Target, the molybdopterin synthase sulfur carrier subunit of a Rhodothermaceae bacterium: MLSFKIQLYSVLKSKLKAESVDLETQPGITVSEFLDLACEQYPAMAPYRSVMRLAVNQTYSRDSSIIQDGDEIAIITPVSGG

Starting design, a 90-residue minibinder: DIELDRFIESLAKKVVKLLKENGVILTQKQINMLKTYLYYGADVLPGDAKEQTRQVIGFVRLQVSLSPKAINELRALLFREMRDFIRSQQ

Folding the sequences together gives this model.
């Protein structure tokens, strides 16, 4: 099992009332599978799944990219304002 | 997509310059996340320069404090650049 601390922004930060949350995964999963697992563990995220994306090591990542041990993870969702 | 990458690099530099002219210096981490939100807008809000602009403004306002004048300048820059890029892809 790999362990990740997920940085949250905007609506997810508000909904989960946290700056970050933890997620454990098997090695070799994709960004898309990571997001699916996050929604399973944190159901408050599920309504946003279609607009959730990952920044991995401060870089925008494709759904098919493989998550590596030690990756810095942030979930990107829409922001309000502007 | 080489055209998108080039556009985002160029726009990020213009945003950094505008913020610096308004007394705001972004860290490298903030610049990387700015580029992430630029990619996000293009992916999730294709063809919508107005919504793409709104998302980036929202991100920047979470990172730094800006005067209303600076926000308006940033909005104008982002909208023009995003609109022009979208048109170039049609």

The site comprised a strand surface carrying target R53, A55 and I76, a neighbouring loop with Q58 and Y60, and the tail from T77 to G82. The binder's second helix lay across the strands and loop, while its third helix met the tail. All structures and outcomes here were computed predictions, and none was tested by experiment.

Trial 1. Flagging Y40F+R54K: predicted binding was probably indistinguishable from that of the start, which remained the running best. Without its hydroxyl, binder residue 40 lost its packing and backbone hydrogen bond with target V51, but the ring still lay against R53, Y60, I76, T77 and P78. Binder K54 met target G82 as arginine had. The hydrogen bond appeared dispensable.

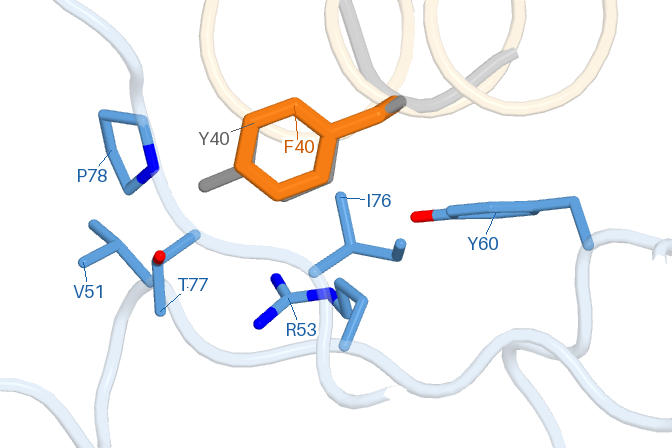
Y40F, with the old side chain gray, the new one orange, and target residues including V51, R53 and Y60 blue. Each close-up shows one of several predicted models, with close polar atoms joined by dashes; a bond that most other predictions lack is treated as absent in the text.

Trial 2. Mutant Y40A+L62E; predicted target binding was enhanced. Binder A40 kept only target Y60, I76 and P78 as partners. Binder residue 62 left target V79 and, as glutamate, formed a salt bridge with K13 and a hydrogen bond to the S10 backbone. These polar links may have outweighed the lost ring, though neither substitution was tried alone. Both were carried forward.

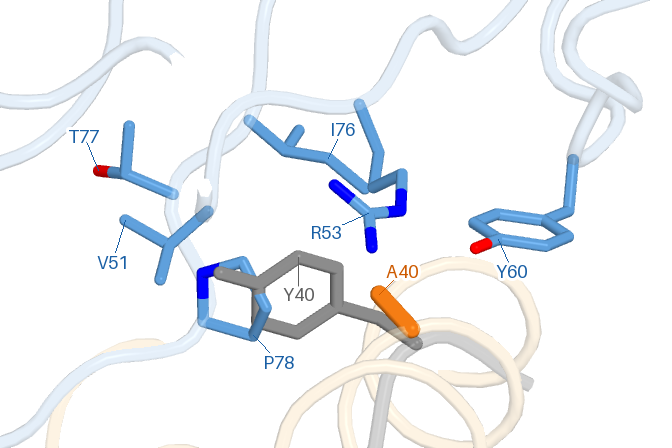
Y40A among target V51, R53, Y60, I76, T77 and P78.

Trial 3. The Q55W+E62H variant was predicted to engage the target less strongly than the running best did. Binder W55 lay against target I76, T77 and P78, where glutamine had touched P78 and V79. Binder H62 only grazed target K13, without the salt bridge or the bond to S10. Either the added bulk or the lost polar links could have been responsible.

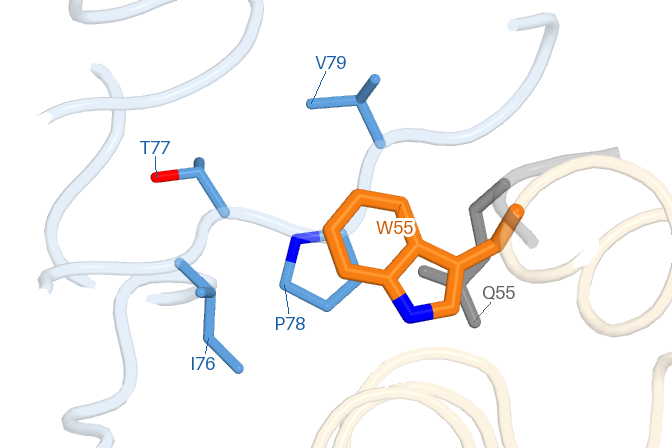
Q55W beside target I76, T77, P78 and V79.

Trial 4. In the Y37F+Q55I variant, modelled binding was about as strong as in the running best. Binder F37 kept target I76 and added Y9, while binder I55 kept target P78 but lost V79. Small gains and losses in nonpolar contact may have cancelled, and neither substitution was retained.

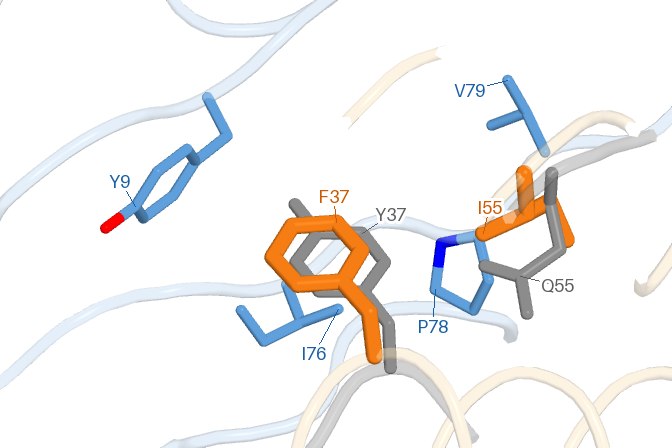
Q55I and Y37F with target Y9, I76, P78 and V79.

Trial 5. Flagging D43T+E62D: predicted to be far looser than the running best. The complex could not be placed reliably, so its new contacts were unknown. Binder D43 had formed a salt bridge with target R53 and a hydrogen bond with Y60. Threonine removed that charge, while aspartate shortened the reach of binder residue 62 toward target S10 and K13. Either change might have caused the drop.

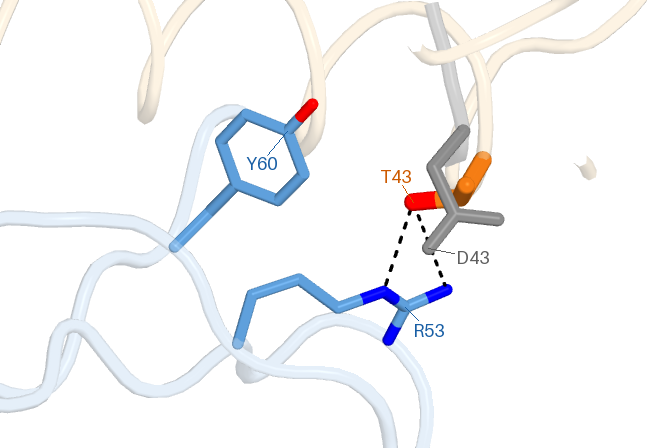
D43T with target R53 and Y60.

Trial 6. Mutant T36V; computed target binding improved, and this became the running best. Binder T36 had hydrogen-bonded to the backbone of target Q58 while resting against A55, Y60 and I76. Valine gave up the bond, kept those neighbours and added T59. A methyl in place of the hydroxyl plausibly suited this largely nonpolar patch, with little change in shape.

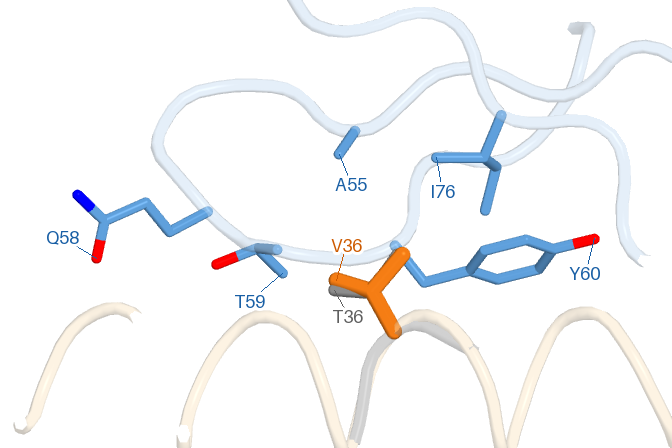
T36V among target A55, Q58, T59, Y60 and I76.

Trial 7. The Y37Q+A40Y+L45Y+I57V variant was predicted to engage the target more strongly than the running best did. Restored binder Y40 again spread over target V51, R53, Y60, I76, T77 and P78 and bonded to the V51 backbone. Binder V57 reached target G82, whereas binder Q37 and Y45 made only glancing contact. The returning ring offered the most obvious explanation, but its share was not isolated. All four substitutions were carried forward.

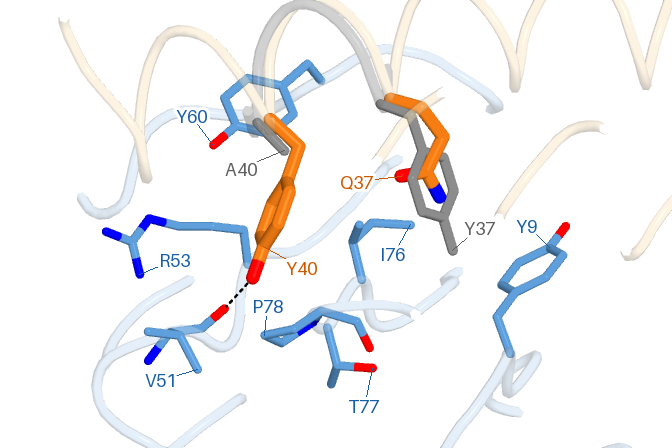
A40Y and Y37Q with target residues including Y9, V51, Y60 and I76.

Trial 8. In the V36S+Y39I variant, predicted binding was about as strong as in the running best, which stood. Binder S36 traded packing against target A55, T59 and I76 for hydrogen bonds to the Q58 and Y60 backbones. Binder I39 touched target Y60 as tyrosine had. A small polar residue at 36 apparently could offset lost packing through backbone bonds.

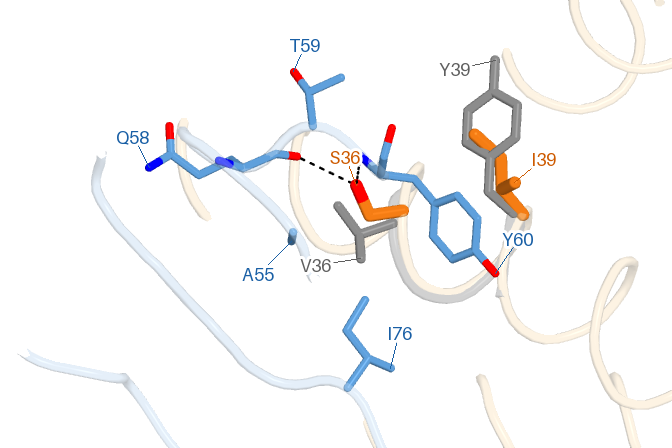
V36S and Y39I near target A55, Q58, T59, Y60 and I76.

Trial 9. Flagging K29T+Q55F: probably looser than the running best, according to the prediction. Binder T29 still touched target Q58 but lacked lysine's salt bridge to E72. Binder F55 stayed against target P78 and V79, yet its ring could not replace glutamine's hydrogen bonds to the T77 and V79 backbones. Either polar loss could have contributed.

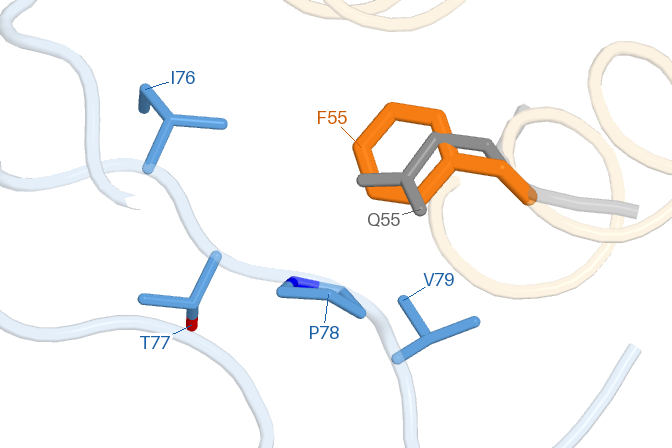
Q55F alongside target I76, T77, P78 and V79.

Trial 10. Mutant V36A+Y40H+V57L+E62Q; predicted target binding was greatly diminished, and no reliable pose emerged. Binder V36 and Y40 had both covered target Y60 and I76. Shrinking one and making the other smaller and more polar may have undermined that shared patch, although the four substitutions could not be separated here.

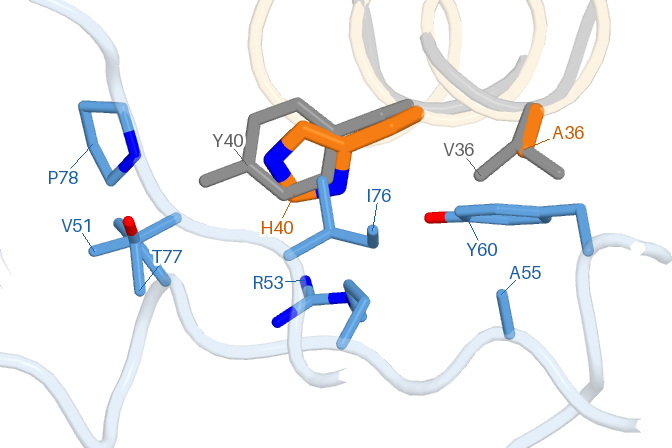
Y40H and V36A laid onto the earlier design's pose, near target R53, A55, Y60 and I76.

Trial 11. The M33Y+S65P variant was computed to engage the target about as strongly as the running best did, and was not kept. Binder Y33 retained target A55 and Q58 and exchanged Y9 for A74, suggesting room for a ring. Binder residue 65, in a loop, had no lasting target contact in either form.

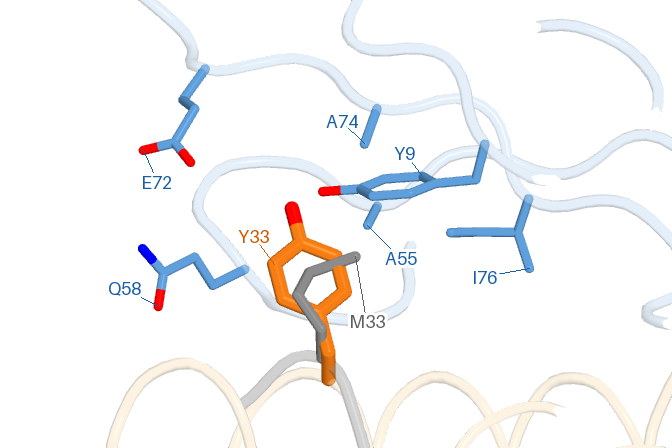
M33Y with target residues including Y9, A55, Q58 and A74.

Trial 12. In the K29S+M33Y variant, expected binding roughly matched the running best, which stayed in place. Binder S29 hydrogen-bonded to target Q58 and lost the salt bridge with E72, while binder Y33 rested against target Q58 and A74. The salt bridge thus seemed inessential, pointing tentatively to Q55F as the costlier substitution in trial 9.

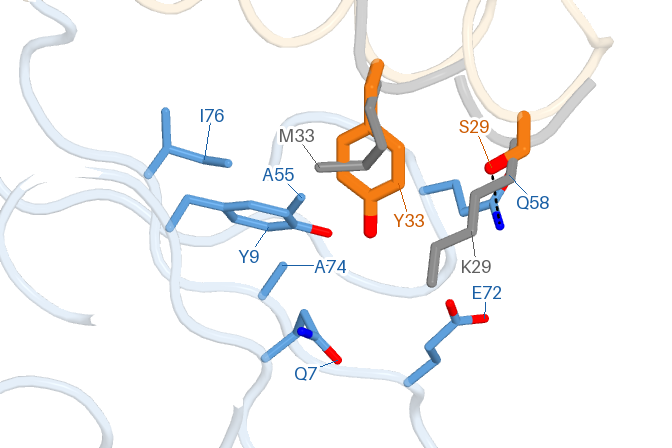
M33Y and K29S with target residues including Q58, E72 and A74.

Trial 13. Flagging N32S+E62R: probably indistinguishable from the running best in predicted binding, and not retained. The shorter binder S32 lost the hydrogen bond to target Q58. Binder R62 left target S10 for V79 and a hydrogen bond with S80. The long, flexible side chain may have accommodated the charge reversal by finding other partners.

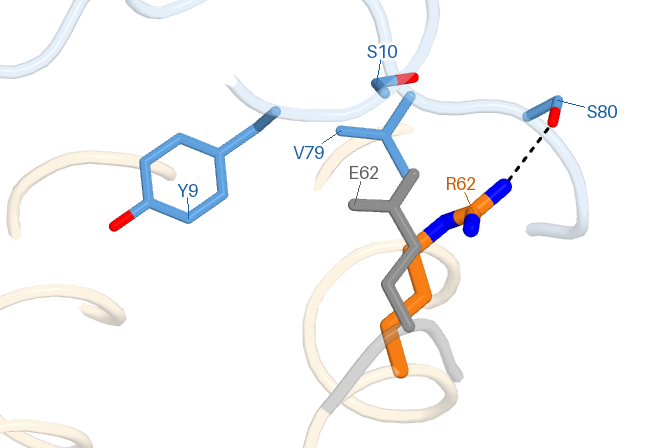
E62R with target Y9, S10, V79 and S80.

Trial 14. Mutant E62Q; modelled target binding was preserved, and the running best was unchanged. Binder Q62 hydrogen-bonded to target S10 as glutamate had, so a negative charge appeared unnecessary in this background. This also made E62Q alone an unlikely cause of the drop in trial 10.

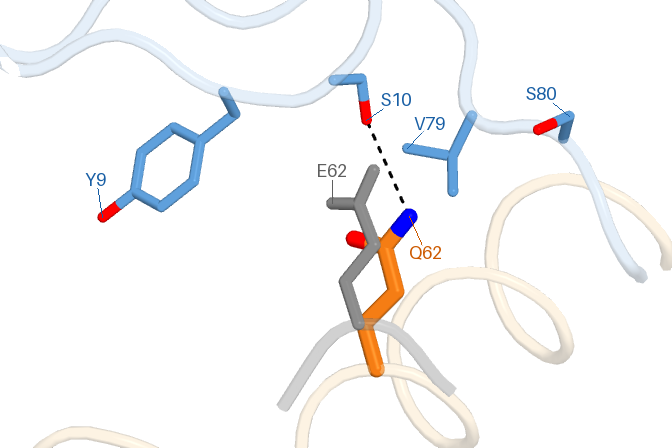
E62Q near target Y9, S10, V79 and S80.

Trial 15. The M33G+Y40E variant was predicted to engage the target far less strongly than the running best did. No dependable pose was available to inspect. Glycine removed the binder side chain that had touched target Y9, A55 and Q58, and could have loosened the helix. Glutamate put a charge where the binder's ring had covered target I76 and P78, which was plausibly costly too.

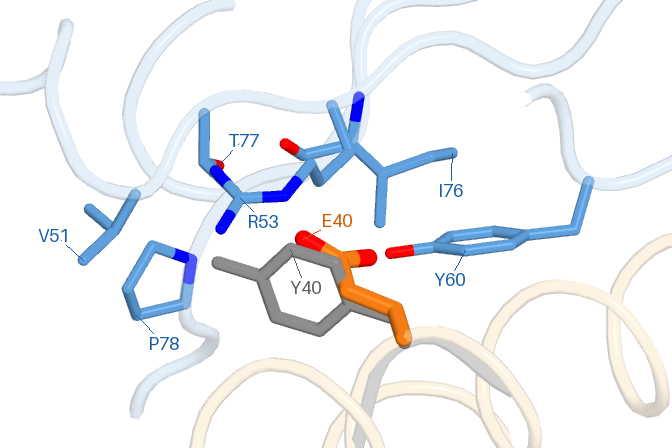
Y40E laid onto the earlier design's pose, near target R53, Y60, I76 and P78.

Trial 16. In the D1S+M33F variant, computed binding was about as strong as in the running best, and neither substitution was kept. Binder residue 1 made no steady target contact before or after. Binder F33 kept target A55 and Q58, lost Y9 and gained A74 and I76, again suggesting that a ring could stand in for methionine.

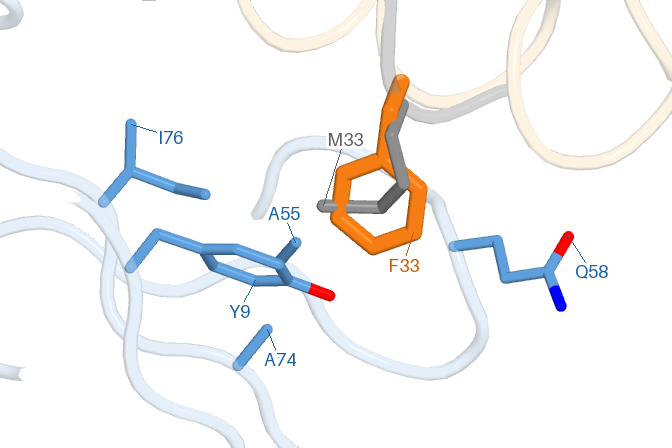
M33F among target Y9, A55, Q58, A74 and I76.

Trial 17. Flagging V36Y+G58S: predicted to be much looser than the running best. Binder Y36 kept target A55 and I76 but moved from T59 and Y60 to Q58. Binder K29 lost its contacts with target Q58 and E72, and binder N32 lost its hydrogen bond. The large ring may have displaced this end of the helix. Binder S58 also lacked glycine's light contact with the target's tail, so the cause remained uncertain.

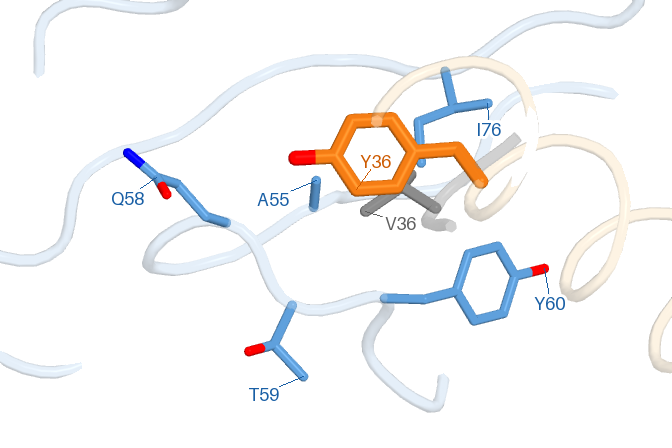
V36Y among target A55, Q58, T59, Y60 and I76.

Trial 18. Mutant R54T+Q63N; predicted target binding was essentially preserved, and the running best stood. Binder T54 touched target G82 as arginine had, and binder N63 lost only a marginal contact with target Y9. Neither position seemed to need its longer side chain.

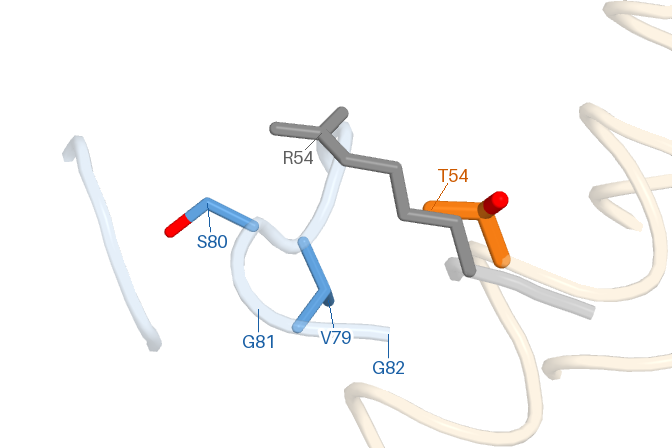
R54T beside target V79, S80, G81 and G82.

Trial 19. The Y40Q variant was predicted to engage the target far less strongly than the running best did. Binder Q40 kept most of tyrosine's neighbours and bonded to the backbones of target V51 and I76, so its own contacts hardly explained the drop. Binder Q55, however, lost its bonds to target T77 and V79. Since alanine had been tolerated earlier, burying a polar amide and disturbing the tail seemed likelier causes than lost bulk alone.

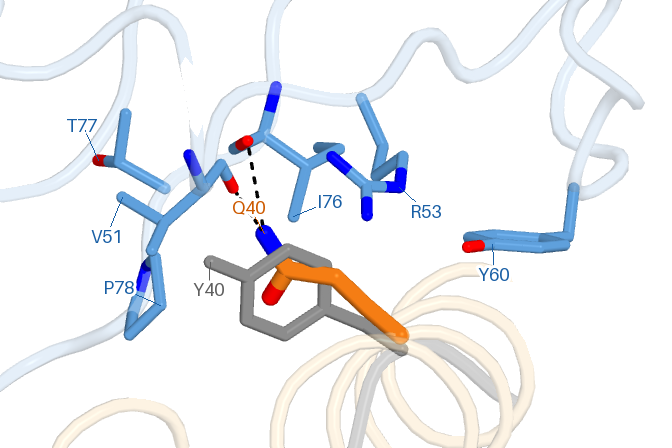
Y40Q among target V51, R53, Y60, I76, T77 and P78.

The overall best came from trial 7 and was predicted to bind far better than the start, with a confidently modelled interface. It carried T36V+Y37Q+L45Y+I57V+L62E, position 40 having returned to tyrosine.

Final design: DIELDRFIESLAKKVVKLLKENGVILTQKQINMLKVQLYYGADVYPGDAKEQTRQVVGFVREQVSLSPKAINELRALLFREMRDFIRSQQ

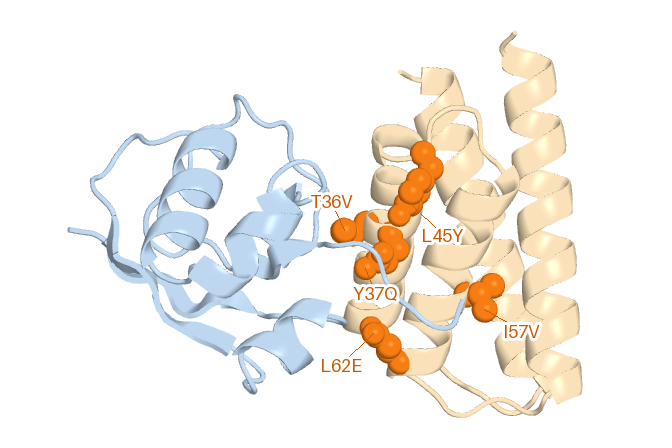
The final complex, with the target pale blue, the binder pale orange, and side chains that differ from the start as orange spheres.

Overall, the predictions favored a second helix that covered target A55, Y60 and I76 with a compact residue at binder position 36 and a tyrosine or phenylalanine at 40. Valine at 36 was the only gain isolated by a single substitution, though serine matched it alongside Y39I. Binder position 33 accepted methionine or an aromatic ring. Evidence from paired substitutions favored keeping binder D43 opposite target R53 and Y60, and binder Q55 against the tail backbone, although isoleucine at 55 was tolerated in an earlier background. Binder position 62 accepted glutamate, glutamine or arginine, all long polar side chains, and positions 29, 32, 39 and 54 were forgiving of the changes tried.

The clearest thing to avoid was glutamine at binder position 40. With less certainty, because they came with other substitutions, the predictions also disfavored glutamate or histidine at 40, a large ring at 36 or 55, glycine at 33, and loss of the acid at 43.